User: A phenylalanine on a loop stands out in the mostly helical site I am looking at on a YokE-like PH domain-containing protein from Enterococcus. The sequence may cover just one domain of it.

Target: MNDFKQVFSQSQQFLILQAYIDSQLSSDELMNFTLLETVDEIPVVFYSAGVMIIDPAIDLDQFTHVFFPITKLELQQNETNLTLILFDRKLQFQFSEVEETKQVAEDLIYLYSNRE

Starting minibinder, 80 residues: SPEADAGVQTLAELLIYMGGGRETPLGMRRSMELAAVLLRMFPSEEALVERVRRELERRVSPERAEAAMRAFRRVLRRLR

Co-folded model of the target and the binder:
Amino acid sequence: MNDFKQVFSQSQQFLILQAYIDSQLSSDELMNFTLLETVDEIPVVFYSAGVMIIDPAIDLDQFTHVFFPITKLELQQNETNLTLILFDRKLQFQFSEVEETKQVAEDLIYLYSNRE
Amino acid sequence: SPEADAGVQTLAELLIYMGGGRETPLGMRRSMELAAVLLRMFPSEEALVERVRRELERRVSPERAEAAMRAFRRVLRRLR
């Protein structure tokens, strides 16, 4: 994690993460996902199958991730903070504005709304 | 830059899907985010558009590339 953030600019980090996600998700999944960063600067991908927590590296072929299925979205908003309860851990995401935070929450609800 | 090249390839794939009738709110948002970042790495919007067009033409037929370019123009309009 620290080496990745030290070596690459924020723009480069975003693009490299997008390339990794492109290599991991199916074509249909790639049309409906979002990438967020926790308050601890951990990249997290929300997509139709669940949640992928990414551990980046300097080399793309050394990236790893942990996957968690989503059976029920447990999401709490407090002003500009979103908290996701994922099994036995909490992921926290911080935003600049309340309206942005609300839009992200709605996007996540939309993503998982037709889970049967 | 290798990162910009990878980003263009990812954007091209998204645009091909959206130009083929698979536009979704999250796909549009992702395309906008990619385009916004890439615009900061190219000398001009025109330079990015030309680079994306070449990538599309490498990947698909001229008709499909044109449809993907129409999707890209929608992405750029939303960014403004």
């Amino acid at each position: 994690m620290n080496d990745f953030k030290q070596v690459f600019s924020q723009s480069q980090q975003f693009l490299i993460l997008q390339a990794y996600i492109d290599s991991q998700l199916s074509s249909d999944e790639l049309m409906n996902f979002t990438l967020l960063e926790t308050v601890d600067e951990i990249p997290v991908v929300f997509y139709s199958a669940g949640v992928m927590i990414i551990d980046p590296a300097i080399d793309l072929d050394q990236f790893t991730h942990v996957f968690f299925p989503i059976t029920k979205l447990e999401l709490q908003q407090n002003e500009t903070n979103l908290t996701l309860i994922l099994f036995d851990r909490k992921l926290q995401f911080q935003f600049s504005e309340v309206e942005e935070t609300k839009q992200v929450a709605e996007d996540l609800i939309y993503l998982y709304s037709n889970r049967e | 830059s290798p990162e910009a090249d990878a980003g263009v390839q990812t954007l091209a794939e998204l645009l091909i899907y959206m130009g083929g009738g698979r536009e979704t709110p999250l796909g549009m948002r992702r395309s906008m985010e990619l385009a916004a970042v890439l615009l900061r790495m190219f000398p001009s919007e025109e330079a990015l558009v030309e680079r994306v067009r070449r990538e599309l033409e490498r990947r698909v037929s001229p008709e499909r590339a044109e449809a993907a370019m129409r999707a890209f123009r929608r992405v750029l309009r939303r960014l403004r």

How are changes to this binder judged?

Reply: Each variant is built on the current lead and compared with it. Structures and outcomes alike are computed, not measured, so any gain or loss in binding reflects how a model rates the predicted interface.

User: What does L26Y do?

Reply: Binder L26 is in helix 2 and has no assignable contacts, because the starting design cannot be placed reliably on the target. The variant underperforms in silico. Its placement is also uncertain, so contacts offer no explanation, and the starting design stays.

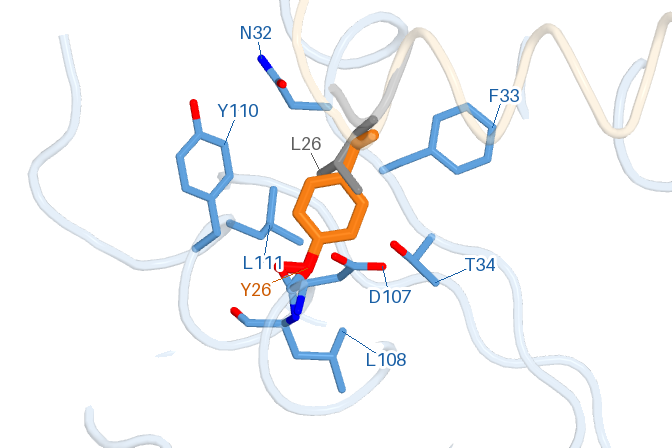
L26Y near target N32, F33, D107 and Y110, with the old side chain gray, the new one orange and target residues blue. Each close-up shows one of several predicted models, with close polar atoms joined by dashes; the discussion ignores those that don't recur across predictions.

User: And S31A?

Reply: Binder S31, also in helix 2, likewise has no partner that can be assigned. This variant outperforms the starting design in silico and becomes the current lead. A31 makes no consistent contact with the target, so the benefit may be indirect: alanine favors a helix more than serine does and could steady the fold.

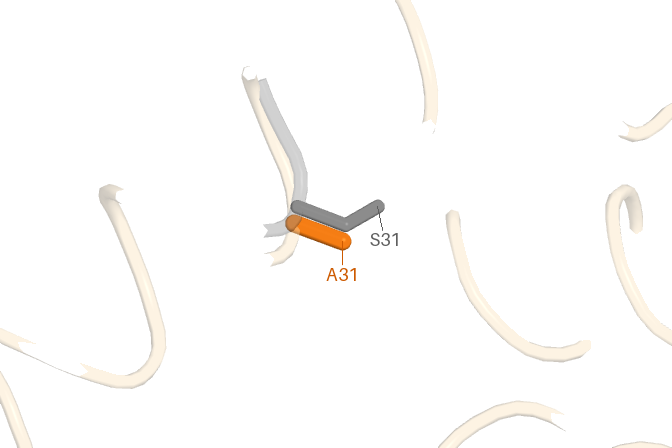
S31A, with no target residue near enough to be drawn.

User: What about E13D+Y17E?

Reply: Both lie in helix 1. Binder E13 sits near the like charge of target D22, while binder Y17 hydrogen-bonds to target S27 and rests against target M31. Together the changes outperform the current lead in silico, and both are carried forward.

D13 now touches target D22, though the charges still match, and E17 keeps contact with target M31. Binder T10 settles against target Q18 and D22, while binder L26 leaves target F33 and binder R30 loses its salt bridge to target D22. Smaller side chains may let helix 1 sit closer, but neither change can be credited alone.

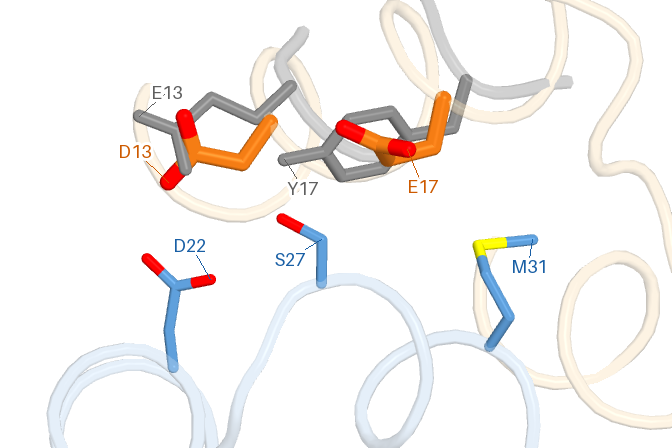
E13D+Y17E with target D22, S27 and M31.

User: How does R29K fare?

Reply: Binder R29, in helix 2, forms a salt bridge with target D107. In silico, lysine outperforms arginine here, making this the current lead. K29 forms the same bridge, so the contacts do not explain the gain. Lysine's shorter reach may simply suit the spacing.

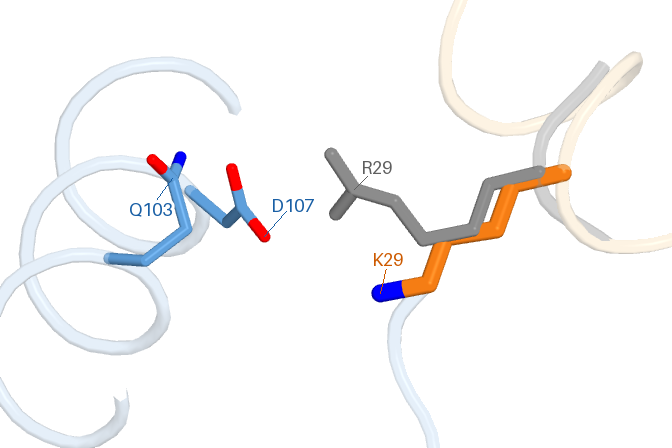
R29K beside target Q103 and D107.

User: What does L26Y do on this background?

Reply: Binder L26 now lies against N32 in the target's loop. The variant underperforms in silico by a wide margin and is dropped. Y26 touches target M31, N32 and F33 and hydrogen-bonds to the F33 backbone. However, target M31 loses both its contact with binder E17 and its backbone hydrogen bond to binder G27. The larger ring probably makes its contacts at its neighbors' expense.

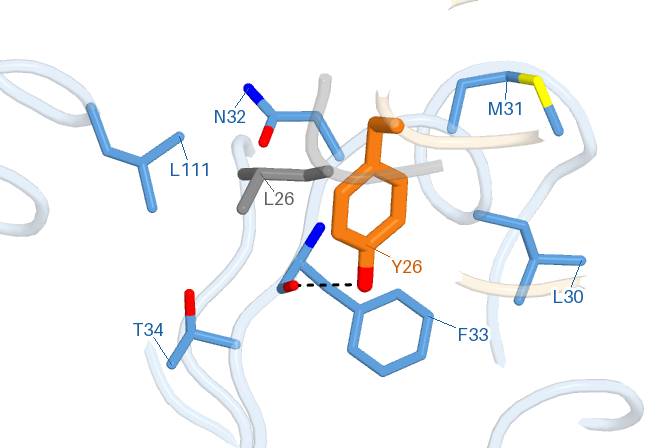
L26Y among target M31, N32 and F33.

User: What happens with V37Q?

Reply: Binder V37, in helix 2, nestles against target S11, F14 and L15. Glutamine heavily underperforms in silico, so valine stays. The binder no longer has a dependable placement, plausibly because a longer, polar side chain suits this largely hydrophobic patch poorly.

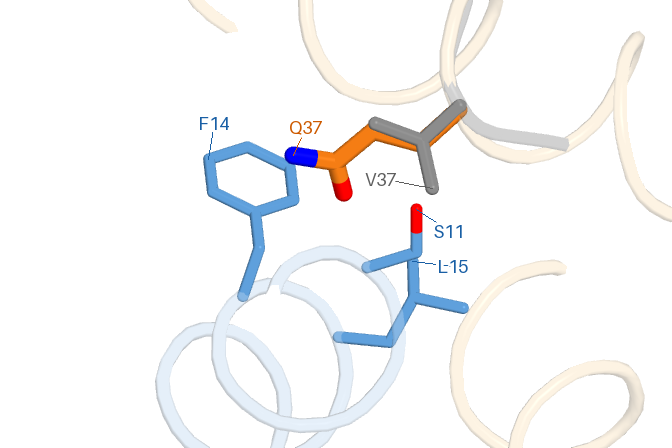
V37Q overlaid on the earlier design's pose, with target S11, F14 and L15.

User: And M18Q+L26Y?

Reply: Binder M18, in helix 1, only grazes target M31, and binder L26 contacts target N32. The pair underperforms badly in silico and is not kept. The docking is too uncertain to give new contacts. L26Y is already costly alone, so this says little about M18Q.

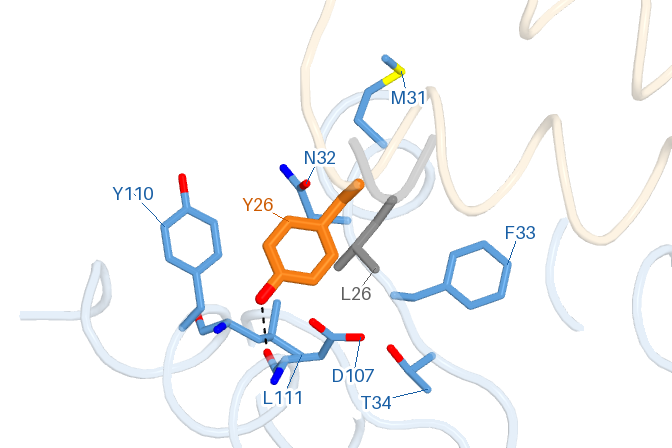
The L26Y change of M18Q+L26Y, near target M31, N32, F33 and Y110.

User: What about R30V?

Reply: Binder R30, in helix 2, hydrogen-bonds to the side chain and backbone of target Q18 and leans on target F33. The variant greatly underperforms the current lead in silico, and no clear binding position emerges. Valine's side chain cannot form hydrogen bonds, so the change likely removes a polar anchor.

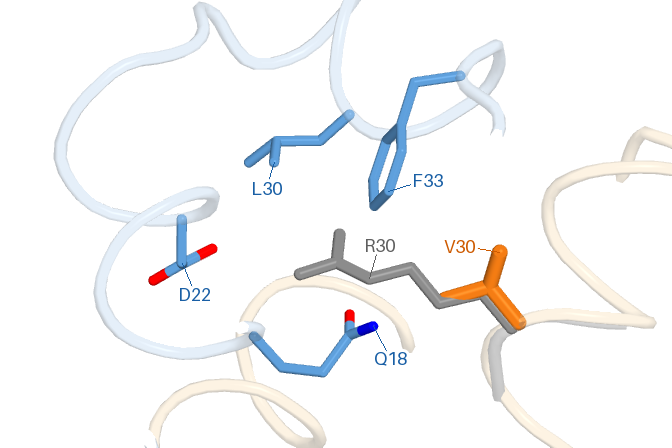
R30V superimposed on the earlier pose, with target Q18, D22, L30 and F33.

User: How does E33L+L34F do?

Reply: These helix 2 neighbors both touch target F14, and binder L34 also meets target Q18. In silico the pair underperforms severely, so neither change is kept. The model cannot settle on an arrangement for the complex. Losing the charge or crowding in a ring could be responsible, and this variant cannot separate them.

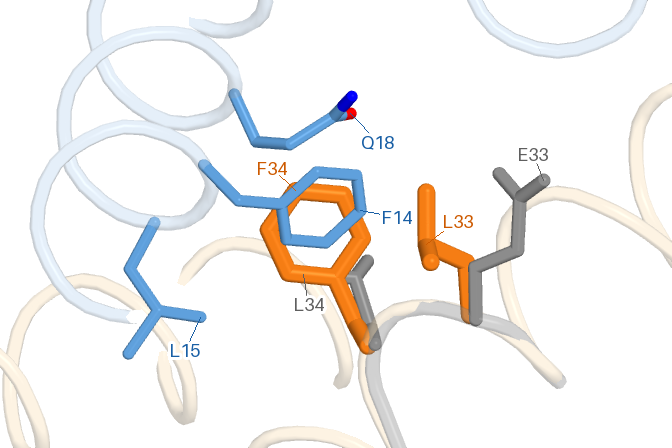
E33L+L34F overlaid on the earlier pose, with target F14, L15 and Q18.

User: What does M18Q do alone?

Reply: Binder M18 has just its glancing contact with target M31. The variant underperforms sharply in silico, with no trustworthy placement, and methionine stays. So light a contact hardly explains the loss. Methionine may help hold the binder's own helices together or maintain a nonpolar surface opposite target M31.

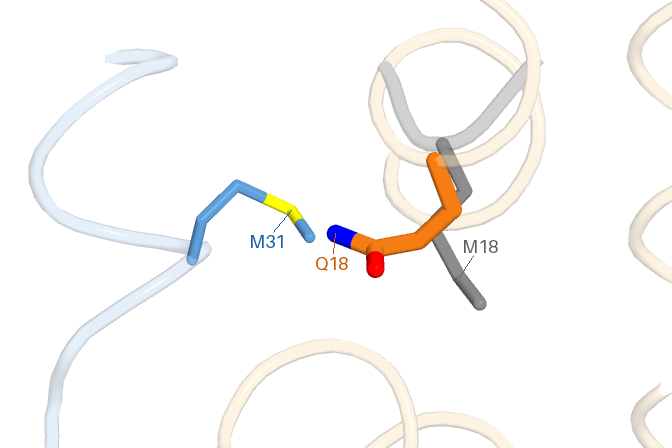
M18Q set onto the earlier pose, beside target M31.

User: And R30I?

Reply: This replaces the binder arginine that bonds to target Q18 and touches target F33. Isoleucine underperforms it in silico by a large margin, leaving the binder's position unresolved. Alongside valine, this suggests that added hydrophobic bulk cannot stand in for the hydrogen bonds.

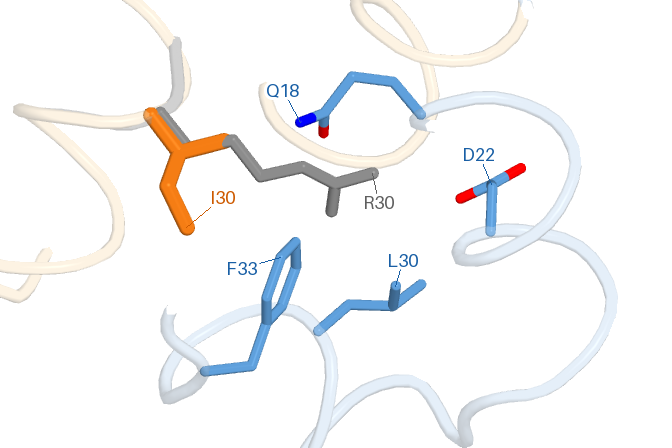
R30I overlaid on the earlier pose, with target Q18, D22, L30 and F33.

User: What about D13E+R30V?

Reply: Binder D13 sits against the similarly charged target D22, and binder R30 spans target Q18 and F33. The combination strongly underperforms in silico and is discarded, with no reliable contacts to inspect. R30V alone also causes a large loss, so the effect of restoring glutamate remains unknown.

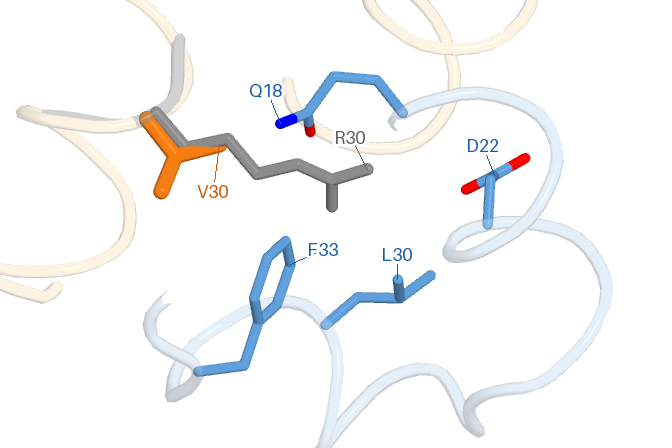
The R30V change of D13E+R30V on the earlier pose, with target Q18, D22, L30 and F33.

User: How does R30T compare?

Reply: Here a small polar residue replaces binder R30 and its links to target Q18 and F33. It underperforms the current lead in silico by a long way. The binder adopts a different pose, with T30 against target Q10 and S11. Threonine can hydrogen-bond, but like valine and isoleucine it branches close to the backbone, and it may lack the reach or shape to hold the original arrangement.

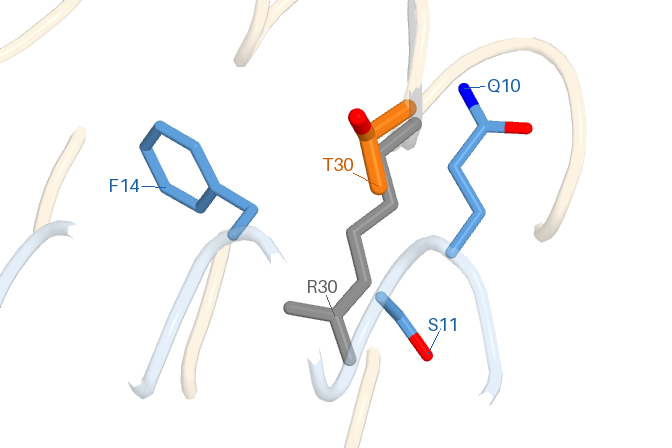
R30T with the old binder laid onto the new pose, near target Q10, S11 and F14.

User: And E33L by itself?

Reply: Binder E33 rests against target F14. Leucine underperforms drastically in silico, and glutamate stays. The binder cannot be placed with confidence, so this change is enough to unsettle the model without L34F. Leucine might seem a natural partner for an aromatic ring, but glutamate may matter for its charge, perhaps by pairing with nearby basic residues on its own helix.

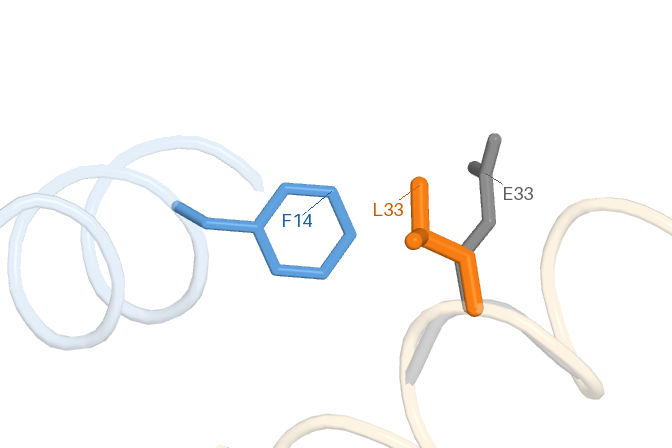
E33L superimposed on the earlier pose, beside target F14.

User: What happens with P2R+L26Y?

Reply: Binder P2, at the start of helix 1, has no lasting target contact, while binder L26 touches target N32. The pair underperforms in silico and is not retained. R2 finds no steady partner, though binder E3 gains contact with target F8. Y26 again meets target M31, N32 and F33 and bonds to the F33 backbone, and binder G27 again loses its backbone bond to target M31. The setback is smaller than for L26Y alone on this lead, so P2R may partly compensate.

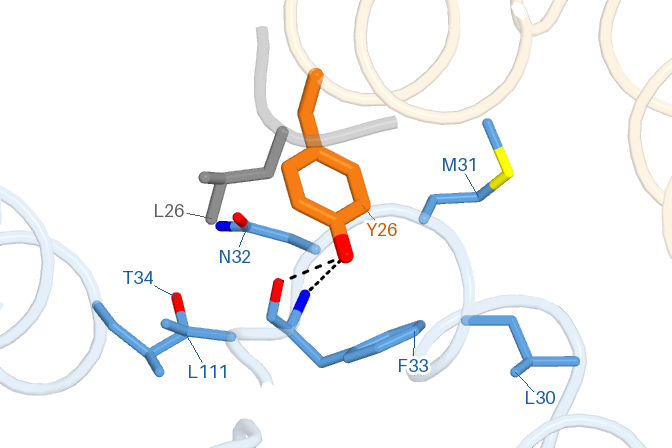
The L26Y change of P2R+L26Y, with target M31, N32 and F33.

User: What about R30N?

Reply: Binder R30 still hydrogen-bonds to target Q18 and lies against target F33. Asparagine far outperforms it in silico, and this variant becomes the current lead. N30 gives up the Q18 bonds, keeps touching target F33 and hydrogen-bonds to that residue's backbone. Elsewhere, binder T10 gains a hydrogen bond to target D22, binder P25 meets target Y110, and binder L26 reaches target D107.

The compact amide probably fastens onto the target's loop while letting the surrounding surfaces close together. Valine and isoleucine lack such a group, and threonine holds its polar atom nearer the backbone.

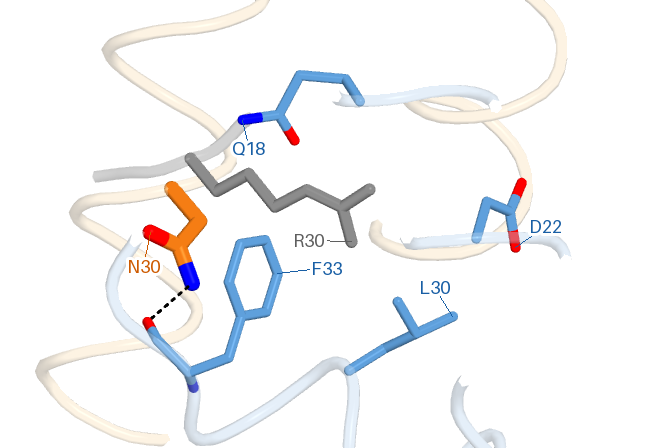
R30N with target Q18, D22, L30 and F33.

User: How does E33F fare?

Reply: In the current lead, binder E33 only brushes target F14. The variant underperforms steeply in silico and is dropped. No dependable complex emerges, so nothing supports the two rings stacking. As with leucine, the lost charge may be the problem.

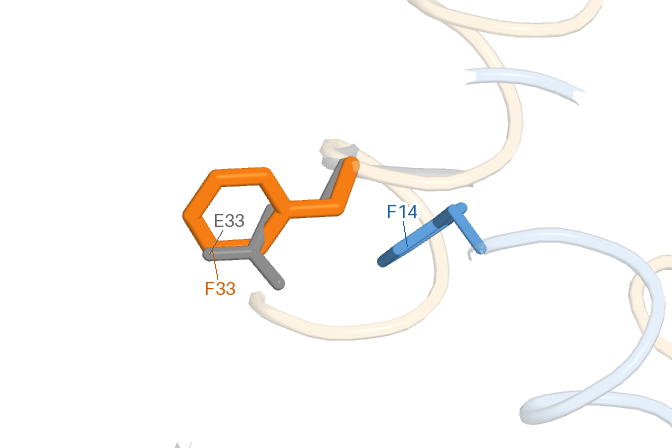
Binder change E33F overlaid on the earlier pose, beside target F14.

User: And E33W?

Reply: The starting point is the same faint contact between binder E33 and target F14. In silico, tryptophan also underperforms by a wide margin, leaving the docking uncertain. Leucine, phenylalanine and tryptophan differ in shape yet all fare poorly, which suggests a need for polarity or charge that the target contacts alone do not explain.

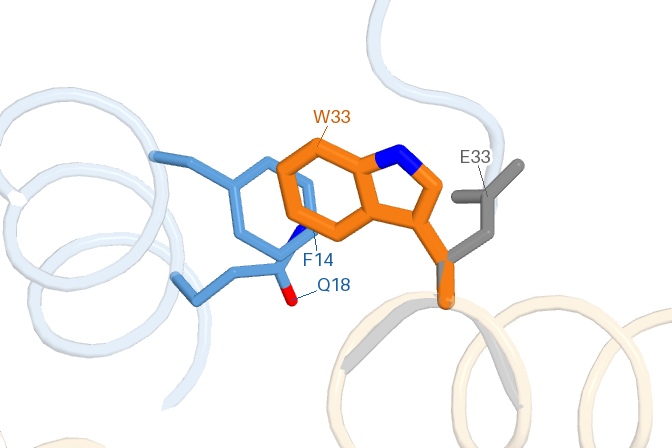
E33W set onto the earlier pose, with target F14 and Q18.

User: Which design comes out best overall?

Reply: The one carrying E13D+Y17E+R29K+R30N+S31A. It far outperforms the starting design in silico, and its interface is predicted with confidence.

Its sequence: SPEADAGVQTLADLLIEMGGGRETPLGMKNAMELAAVLLRMFPSEEALVERVRRELERRVSPERAEAAMRAFRRVLRRLR

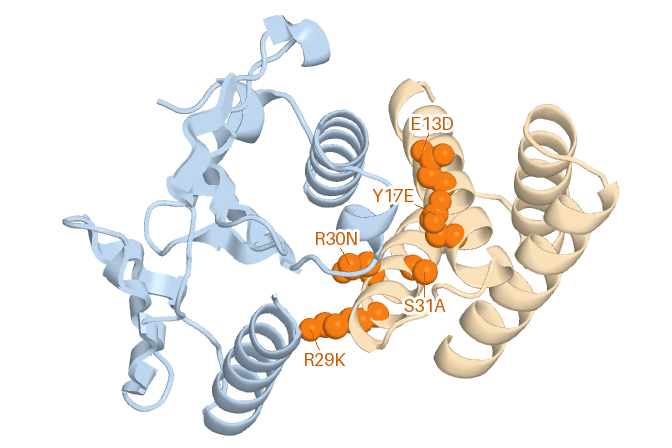
The whole final complex, with the target pale blue, the binder pale orange and side chains that differ from the start as orange spheres.

User: So what does this target want from a binder?

Reply: The predictions favor a close fit to the target's backbone from M31 to F33. Binder T24 and G27 hydrogen-bond to the backbone of target M31, and a compact amide at binder position 30 bonds to that of target F33. Beside them, binder L26 fits among target N32, D107, Y110 and L111, while a positive residue at binder position 29, preferably lysine, pairs with target D107.

Nonpolar side chains cover the flanking patches: binder L14 and M18 at target M31, and binder L34, V37, L38 and M41 across target F14 and L15. Polar links complete the modelled interface, from binder T10, E17, R22 and R40 to target D22, S27, D28 and S11, respectively. Many of these positions are never varied, so their importance is inferred from the structure. Alanine is favored at binder position 31, probably for the helix, while binder D13 and E17 are supported only as a pair, and each sits near a like charge on the target.

In the binder, the predictions disfavor tyrosine at 26, glutamine at 18 or 37, valine, isoleucine or threonine at 30, and large hydrophobic replacements for glutamate at 33. They favor side chains that preserve their neighbors' backbone hydrogen bonds over bulkier ones that add contacts of their own.